Q: The target is UPF0122 protein LIP_1627 from Bacillota: MEMGLLYDSYGELLTEKQRRFFELYFLDDLSLGEIADQFAVSRQAVYDILRRSQNTLERMEAKLGLVAAERARAGRLASLMTDAERLVQALADPASGSPEARRAAEAVRRGLEGLRSLERADAGGGAAGGLRTSE

The starting antibody Fv, numbered sequentially along each chain, is: VH: EVQLQQSGPELVKPGASVKMSCKASGYDFTDYNMHWVKQKPGQGLEWIGYIAPAFGATKYNEKFKGKATLTSDKSSSTAYMELSSLTSEDSAVYYCARNRTLGYWGQGTLVTVSA VL: DIVMTQSPATLSVTPGDRVSLSCRASQSVSNYLHWYRQKSHESPRLLIKYASTLESGIPSRFSGSGSGSDFTLSINSVEPEDVGVYYCQNLDRSNITFGSGTKLEIK

Folding the sequences together gives this model.
């Protein structure tokens, strides 16, 4: 499970210190040693705080499954986009379809593209979808 | 001092899988994330993902999900990458590199996919 | 994904020249931009981190500038050992992306 996705869904359940360490380590790719130096604590303390943070996020996903549900929706949407694109290609042959069918296939493809864009905006942690700290 | 030693070149057939290694020394393996980068012959660099050995956490470039699998073994200070369902597009040099600035690189593992 | 565009694709220079290599990001990356040099048949080597911080062991003739979306790597007096391909790289929280590279050659 990708820790960034868990954080987008459940990061508000972490303390401020846990969120800061999580962001520095998992999102900003700082080492345990670099974080320890920055906050004047031991590497073991940084590790312990991150482990507790990871456990909290994973426990909440085990209970709520928000990330799993989002991935399932994205996967189904991707499959529909693939099928819609194949349909558009098949109807491009004048012998294969009517102008009405071609227009309908294009409308489906555009609708799915719009839905995908909406899903990506929500998944990217927009103001309504998730919590974030300032950088 | 810090060294990343990668496994040797691989010649494999389409459809097979290959697993390569990156053995770290000169630092505490669990302190840093290990990144993997692809470079096709005569082409640029493409980030695959990373593994955080301390927690077993991974992050993948979406393009490589389902293609690459990253693992590690803390007891041997070794990171692994497995590539599945190989095609000619997977023929490349694959590098491991330590941490966000990619300041330390392995020597690369050449994978050649040939019928 | 953030697209990193490097220019020129190839730069031919005489030793001693001052050169500038450009990297443009499709979105702001603040100062999360790094520069690498890759010599033929070698792994990339980090030169500049966070747009302007010189990596330990890199000669002072290298410098970096810029922020946001426009970045420059400068070499104030090119030496023959500087031949290679130069890559910029962003550190995006979602993905790391590299520029297409600038090949530096000696005339």
């Amino acid at each position: 499970m990708e820790m960034g996705l868990l954080y987008d869904s459940y990061g508000e359940l972490l303390t401020e210190k846990q969120r800061r360490f999580f962001e520095l380590y998992f999102l900003d790719d700082l080492s345990l040693g670099e974080i320890a130096d920055q906050f004047a604590v031991s590497r073991q303390a940084v590790y312990d705080i991150l482990r507790r943070s990871q456990n909290t996020l994973e426990r909440m996903e085990a209970k709520l499954g928000l990330v799993a549900a989002e991935r399932a929706r994205a996967g189904r949407l991707a499959s529909l986009m693939t099928d819609a694109e194949r349909l558009v290609q098949a109807l491009a042959d004048p012998a294969s379809g009517s102008p009405e069918a071609r227009r309908a296939a294009e409308a489906v493809r555009r609708g799915l593209e719009g839905l995908r864009s909406l899903e990506r905006a929500d998944a990217g942690g927009g103001a309504a979808g998730g919590l974030r700290t300032s950088e | 001092e810090v060294q990343l030693q990668q496994s040797g070149p691989e010649l494999v057939k389409p459809g097979a899988s290959v697993k390569m290694s990156c053995k770290a020394s000169g630092y505490d393996f669990t302190d840093y994330n290990m990144h993997w980068v692809k470079q096709k012959p005569g082409q640029g660099l493409e980030w695959i993902g990373y593994i955080a050995p301390a927690f077993g956490a991974t992050k993948y470039n979406e393009k490589f999900k389902g293609k690459a699998t990253l693992t590690s073994d803390k007891s041997s200070s070794t990171a692994y990458m497995e590539l599945s369902s190989l095609t000619s597009e997977d023929s490349a040099v694959y590098y491991c590199a330590r941490n966000r600035t990619l300041g330390y690189w392995g020597q690369g593992t050449l994978v050649t996919v040939s019928a | 994904d953030i697209v990193m565009t490097q220019s020129p694709a190839t730069l031919s220079v005489t030793p001693g020249d001052r050169v500038s290599l450009s990297c443009r990001a499709s979105q702001s990356v603040s100062n999360y931009l790094h520069w690498y040099r890759q010599k033929s048949h070698e792994s990339p080597r980090l030169l500049i981190k966070y747009a302007s911080t010189l990596e330990s062991g890199i000669p002072s003739r290298f410098s970096g500038s810029g922020s946001g979306s426009d970045f420059t790597l400068s070499i104030n007096s090119v030496e023959p050992e500087d031949v290679g391909v130069y890559y910029c790289q962003n550190l995006d929280r979602s993905n790391i992306t590299f520029g297409s590279g600038t090949k530096l050659e000696i005339k």

A: All structures and outcomes here are computed predictions and may not reflect real binding.

Q: Would you expect VH N33L/H35G/F55N/T58Y to loosen the hold on the target?

A: Yes, the predicted hold is far looser. Originally, VH N33 and H35 hydrogen-bond to target D29, while F55 in CDR-H2 lies against target Y25, F26, Y47, L50, R51 and Q54. The variant has no reliable pose, and no single change can be blamed.

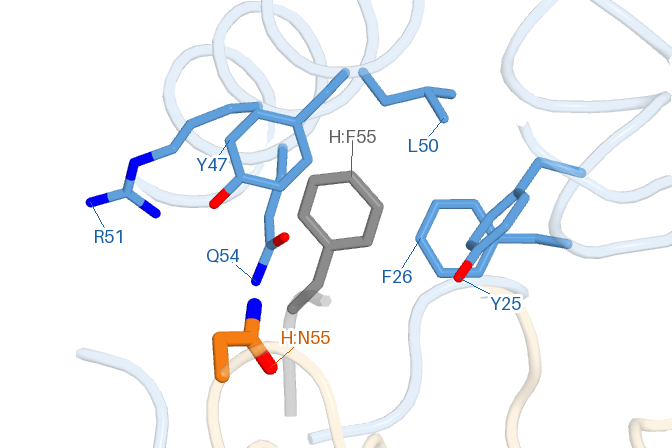
VH F55N (old side chain gray, new orange) is shown with target Y25, F26, Y47 and L50 (blue). In every panel, a dashed line is a polar contact in that particular model; some don't hold up in repeat predictions, and the text doesn't count them.

Q: Is VH N33V/F55P/N99Y/R100H a downgrade from the starting design?

A: Yes, a large predicted downgrade, with no dependable placement. It removes the F55 ring and N33's polar group, and replaces CDR-H3's R100, which rests against target D28 and D29.

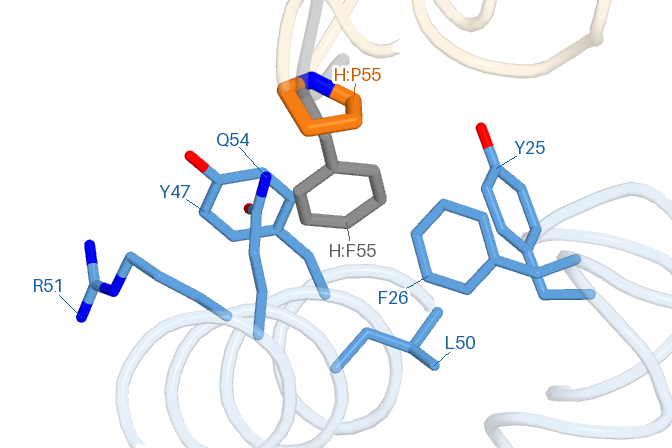
VH F55P, laid onto the earlier design's pose, is shown with target Y25, F26 and Y47.

Q: Is binding worse or better with VH F55L alone?

A: Worse, as modelled, and the pose becomes uncertain. Leucine is still hydrophobic, so this aromatic-rich patch probably needs phenylalanine's broad, flat ring.

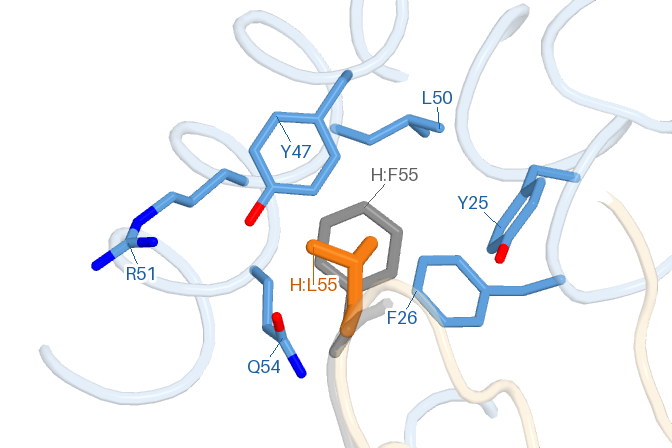
VH F55L is shown with target Y25, F26, Y47 and L50.

Q: Would VH A54S weaken the hold?

A: Yes, it is predicted to weaken, without a trustworthy pose. The alanine sits against target Y47, where a hydroxyl may shed water without finding a partner.

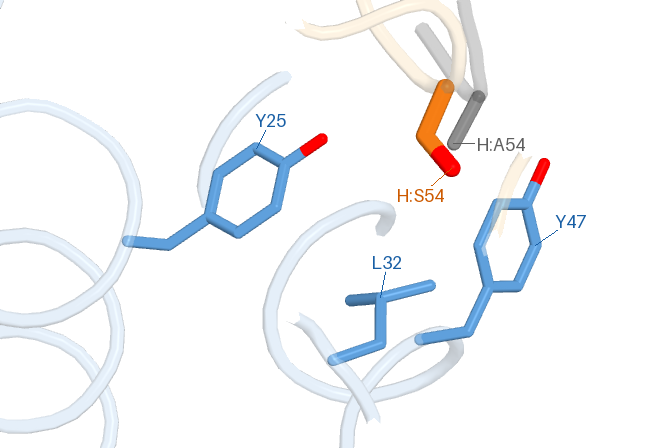
VH A54S is shown with target Y25, L32 and Y47.

Q: Should VH R100K count as a downgrade?

A: No, a predicted upgrade, and it becomes the current lead. Lysine keeps arginine's contacts with target D28 and D29 and adds a hydrogen bond to D28's backbone. Its slimmer tip may fit this acidic stretch better.

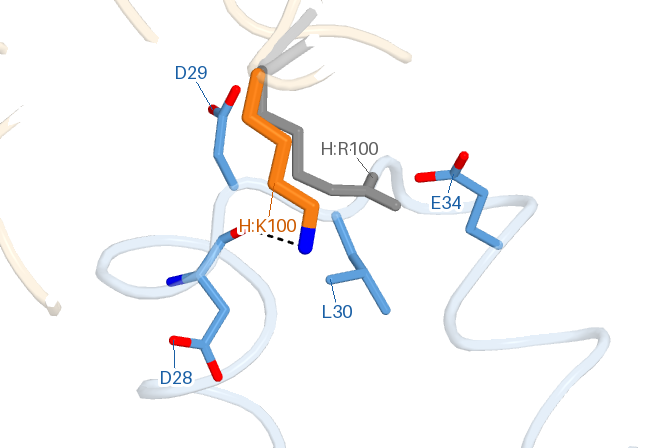
VH R100K is shown with target D28, D29 and E34.

Q: Does binding get worse or better with VH D31E/Y32R/N33T plus VL Y32F?

A: Neither; predicted binding is about the same, so the current lead stays. VH E31 retains the salt bridge to target R43, VH R32 adds one to target E34, and VL F32 meets target R132. However, the pose shifts, and VH positions 33 and 35 lose their hydrogen bonds to target D29. Gains and losses may cancel.

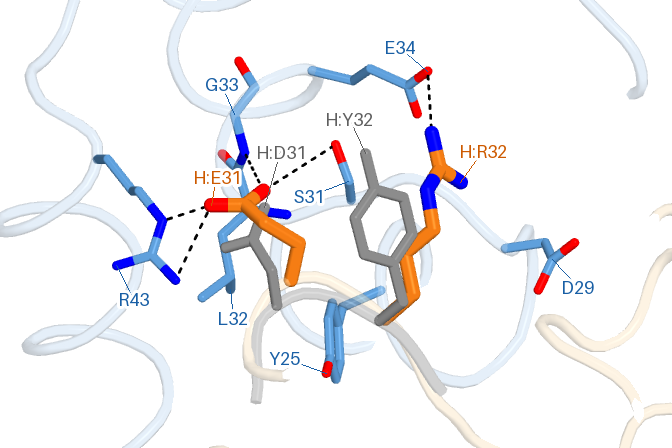
VH D31E/Y32R is shown with target S31, L32, E34 and R43.

Q: Would you expect VH N33L alone to loosen the grip?

A: No, the modelled grip tightens, and this becomes the current lead. Asparagine in CDR-H1 hydrogen-bonds to target Y25 and D29, whereas leucine simply nestles against both. Nonpolar packing apparently outweighs those bonds, so this change alone is unlikely to explain the first trial.

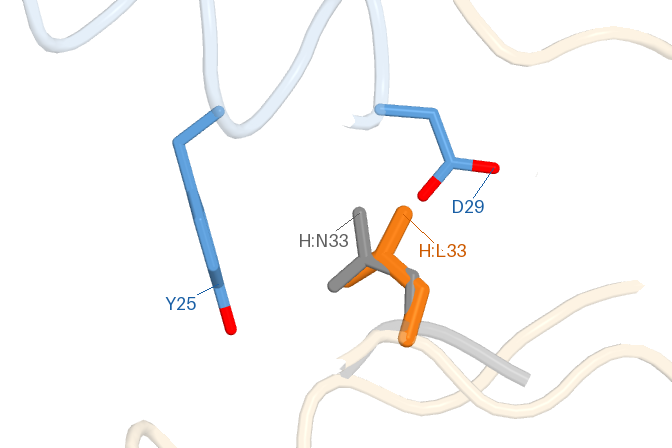
VH N33L is shown with target Y25 and D29.

Q: Is VH T58D a step down from the current lead?

A: No, a lateral move in the predictions, and it is not kept. Threonine only grazes target M1 and E2, and aspartate only grazes E2, so this side chain seems to matter little.

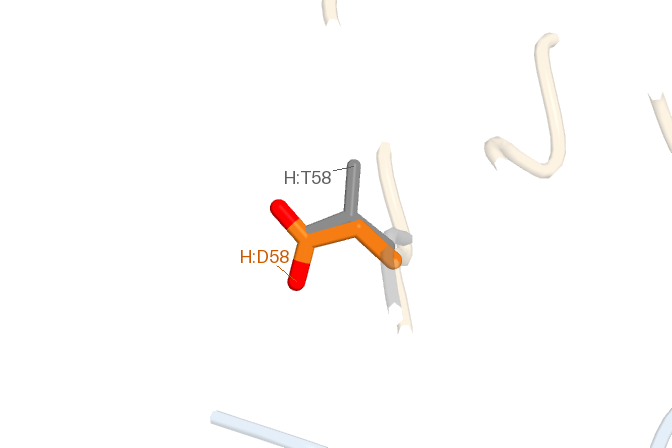
VH T58D is shown with no target residue close enough to draw.

Q: Is binding worse or better with VH N99F?

A: Neither; it is expected to be about level, leaving the current lead in place. Hydrogen bonds from VH N99 and K100 to target D29 disappear, and the ring makes little contact. A new bond from VH T101 to target E34 may compensate.

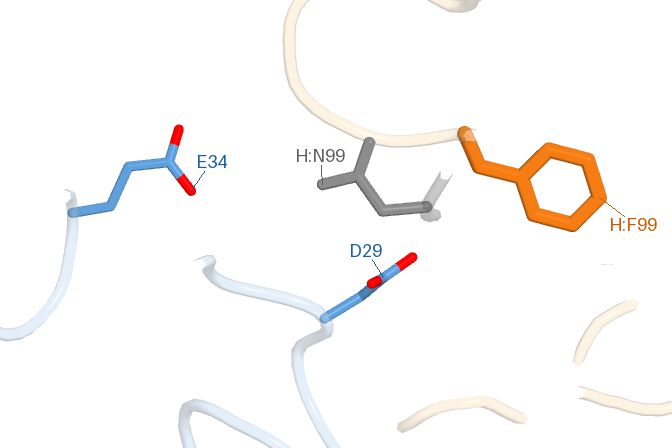
VH N99F is shown with target D29 and E34.

Q: Would VH T30Y/D31Y/A52M/T58R loosen the hold?

A: Yes, greatly, according to the prediction, which finds no convincing pose. In the current lead, VH T30 hydrogen-bonds to target R43, D31 forms a salt bridge with it, and A52 touches target Y25. Lost charge pairing or added bulk could be responsible.

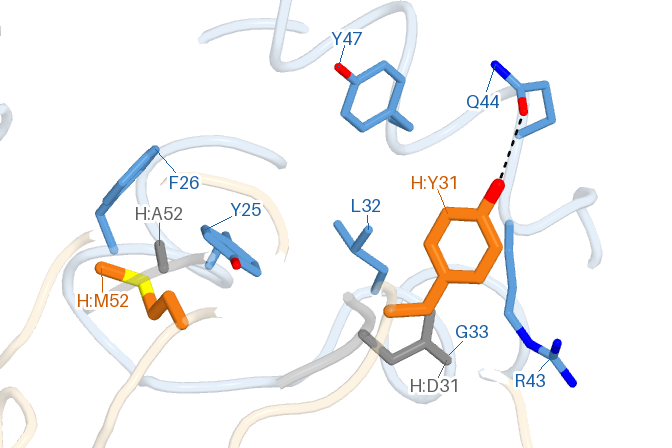
VH D31Y/A52M is shown with target Y25, F26, L32 and R43.

Q: Is VH T30A/Y50K/A52P with VL R93Y a downgrade?

A: Yes, a large computed downgrade. VH position 30 loses its hydrogen bond to target R43, and VL position 93 its salt bridge to target D8. VH K50 bonds to target F26's backbone and VL Y93 lies against target G4, F26 and L27, so the contacts hardly explain the size of the drop.

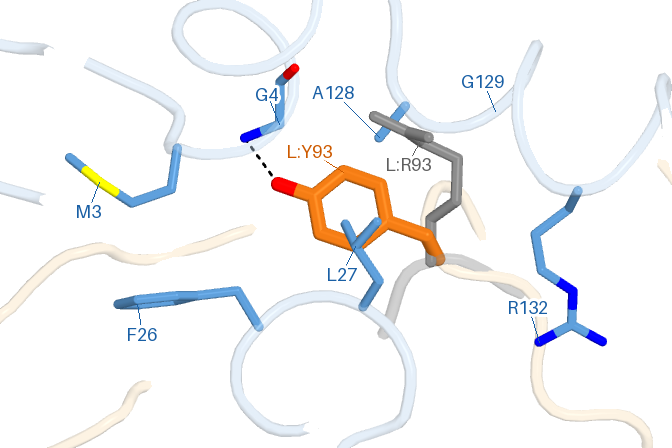
VL R93Y is shown with target G4, F26 and L27.

Q: Is binding worse or better with VH T30G/A57L/T101E plus VL S94G?

A: Better, as predicted, and all four enter the current lead. VH L57 extends alanine's contact with target F26 to M1, M3 and Q54. VL G94 in CDR-L3 forms a backbone hydrogen bond with target L27, which serine only brushes. VH G30 trades the bond to target R43 for a backbone bond to Y25, while position 101 has no lasting contact before or after. Broader packing and glycine's flexibility may help, but neither is isolated.

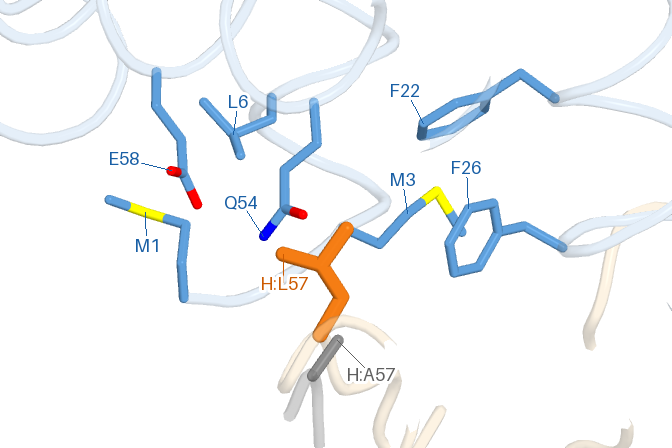
VH A57L is shown with target M1, M3, F26 and Q54.

Q: Would you expect VH G30L/D31E/L33W with VL R93V to weaken the hold?

A: Yes, the expected hold is far weaker, with no settled pose. All three VH side chains grow, possibly crowding the loop against target Y25, D29 and L32. VL R93, which lies against target L27, is also lost.

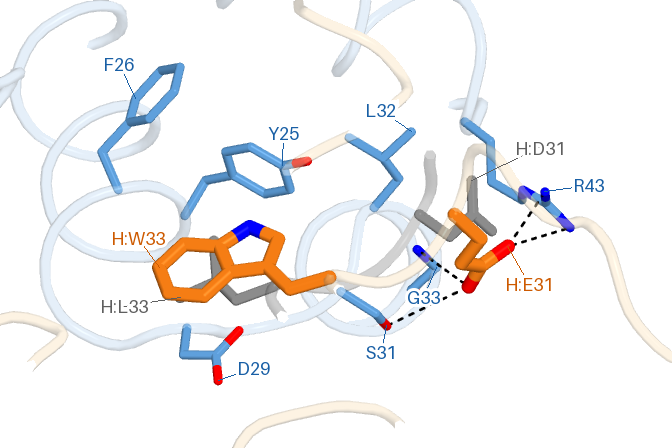
VH D31E/L33W is shown with target Y25, D29, L32 and R43.

Q: Should VH K100S be considered a downgrade?

A: No, essentially a sideways move in the model, and lysine stays. In the current lead, K100 now forms a salt bridge with target E34. Serine hydrogen-bonds to E34 instead, suggesting that positive charge is optional.

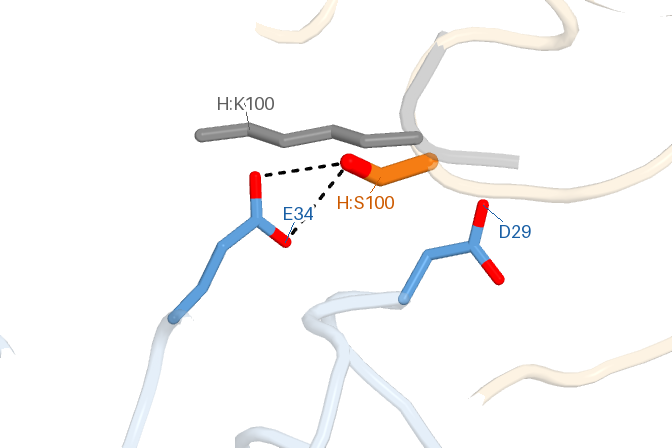
VH K100S is shown with target D29 and E34.

Q: And is binding worse or better with VH K100D?

A: Predicted binding is worse. The salt bridge goes, and aspartate scarcely reaches target D29 and E34. Since neutral serine is tolerated, repulsion between like charges is the likely cause.

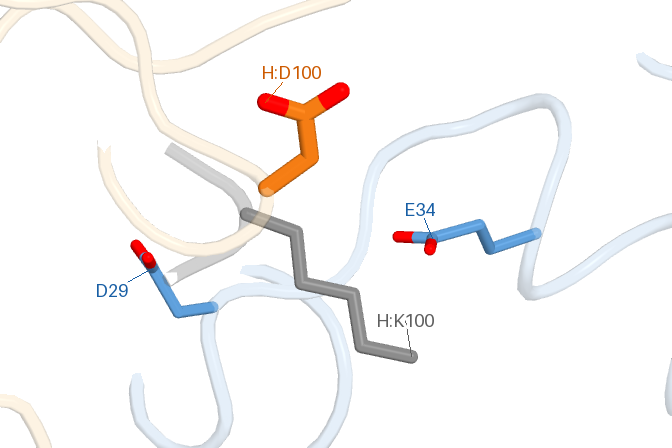
VH K100D is shown with target D29 and E34.

Q: Would VH A54K/T58I/N99I plus VL L91I loosen the grip?

A: Yes, the computed grip loosens. VH I99 loses asparagine's hydrogen bond and packing with target D29, VH K54 still touches target Y47 but loses the backbone bond to R51, and VL I91 moves from target D28 to D29. VH I58 retains the backbone bonds to target M1 and M3. Their separate effects are unresolved.

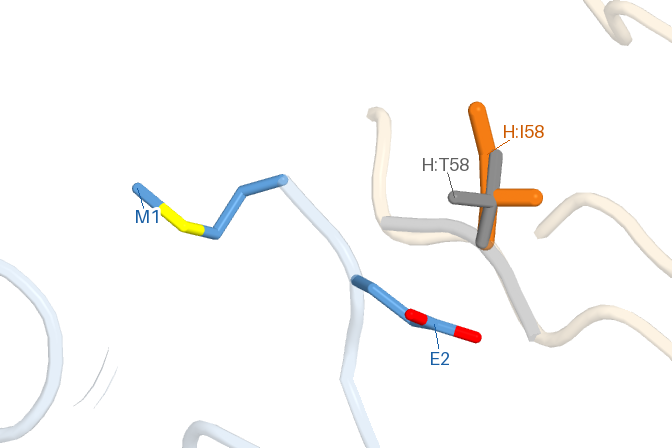
VH T58I is shown with target M1 and E2.

Q: Which design comes out best overall?

A: The one carrying VH T30G/N33L/A57L/R100K/T101E and VL S94G, predicted to bind far better than the start: VH: EVQLQQSGPELVKPGASVKMSCKASGYDFGDYLMHWVKQKPGQGLEWIGYIAPAFGLTKYNEKFKGKATLTSDKSSSTAYMELSSLTSEDSAVYYCARNKELGYWGQGTLVTVSA VL: DIVMTQSPATLSVTPGDRVSLSCRASQSVSNYLHWYRQKSHESPRLLIKYASTLESGIPSRFSGSGSGSDFTLSINSVEPEDVGVYYCQNLDRGNITFGSGTKLEIK

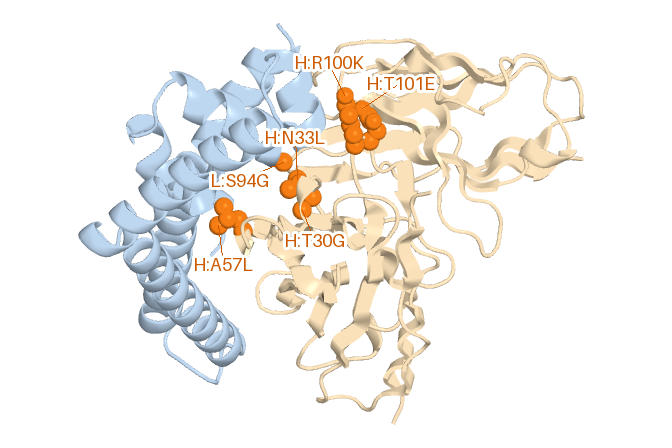
The final complex shows the target in pale blue, the binder in pale orange and the changed side chains as orange spheres.

Q: What does this target want from a binder?

A: The predictions favor a hydrophobic core around target Y25, F26 and Y47, with an aromatic ring at VH 55, alanine at VH 54 and leucine at VH 33. Leucine at VH 57 and glycines at VH 30 and VL 94 are supported only as a group.

Around that core, the favored design pairs VH D31 with target R43, hydrogen-bonds VH H35 and N99 to target D29, and offers target E34 lysine at VH 100, where serine also serves. VH 58 contributes mainly through its backbone.

The predictions argue against replacing the VH F55 ring, putting a polar group at VH 54 or placing negative charge at VH 100. Adding several bulky side chains in CDR-H1 also looks risky, though that evidence comes only from combined changes.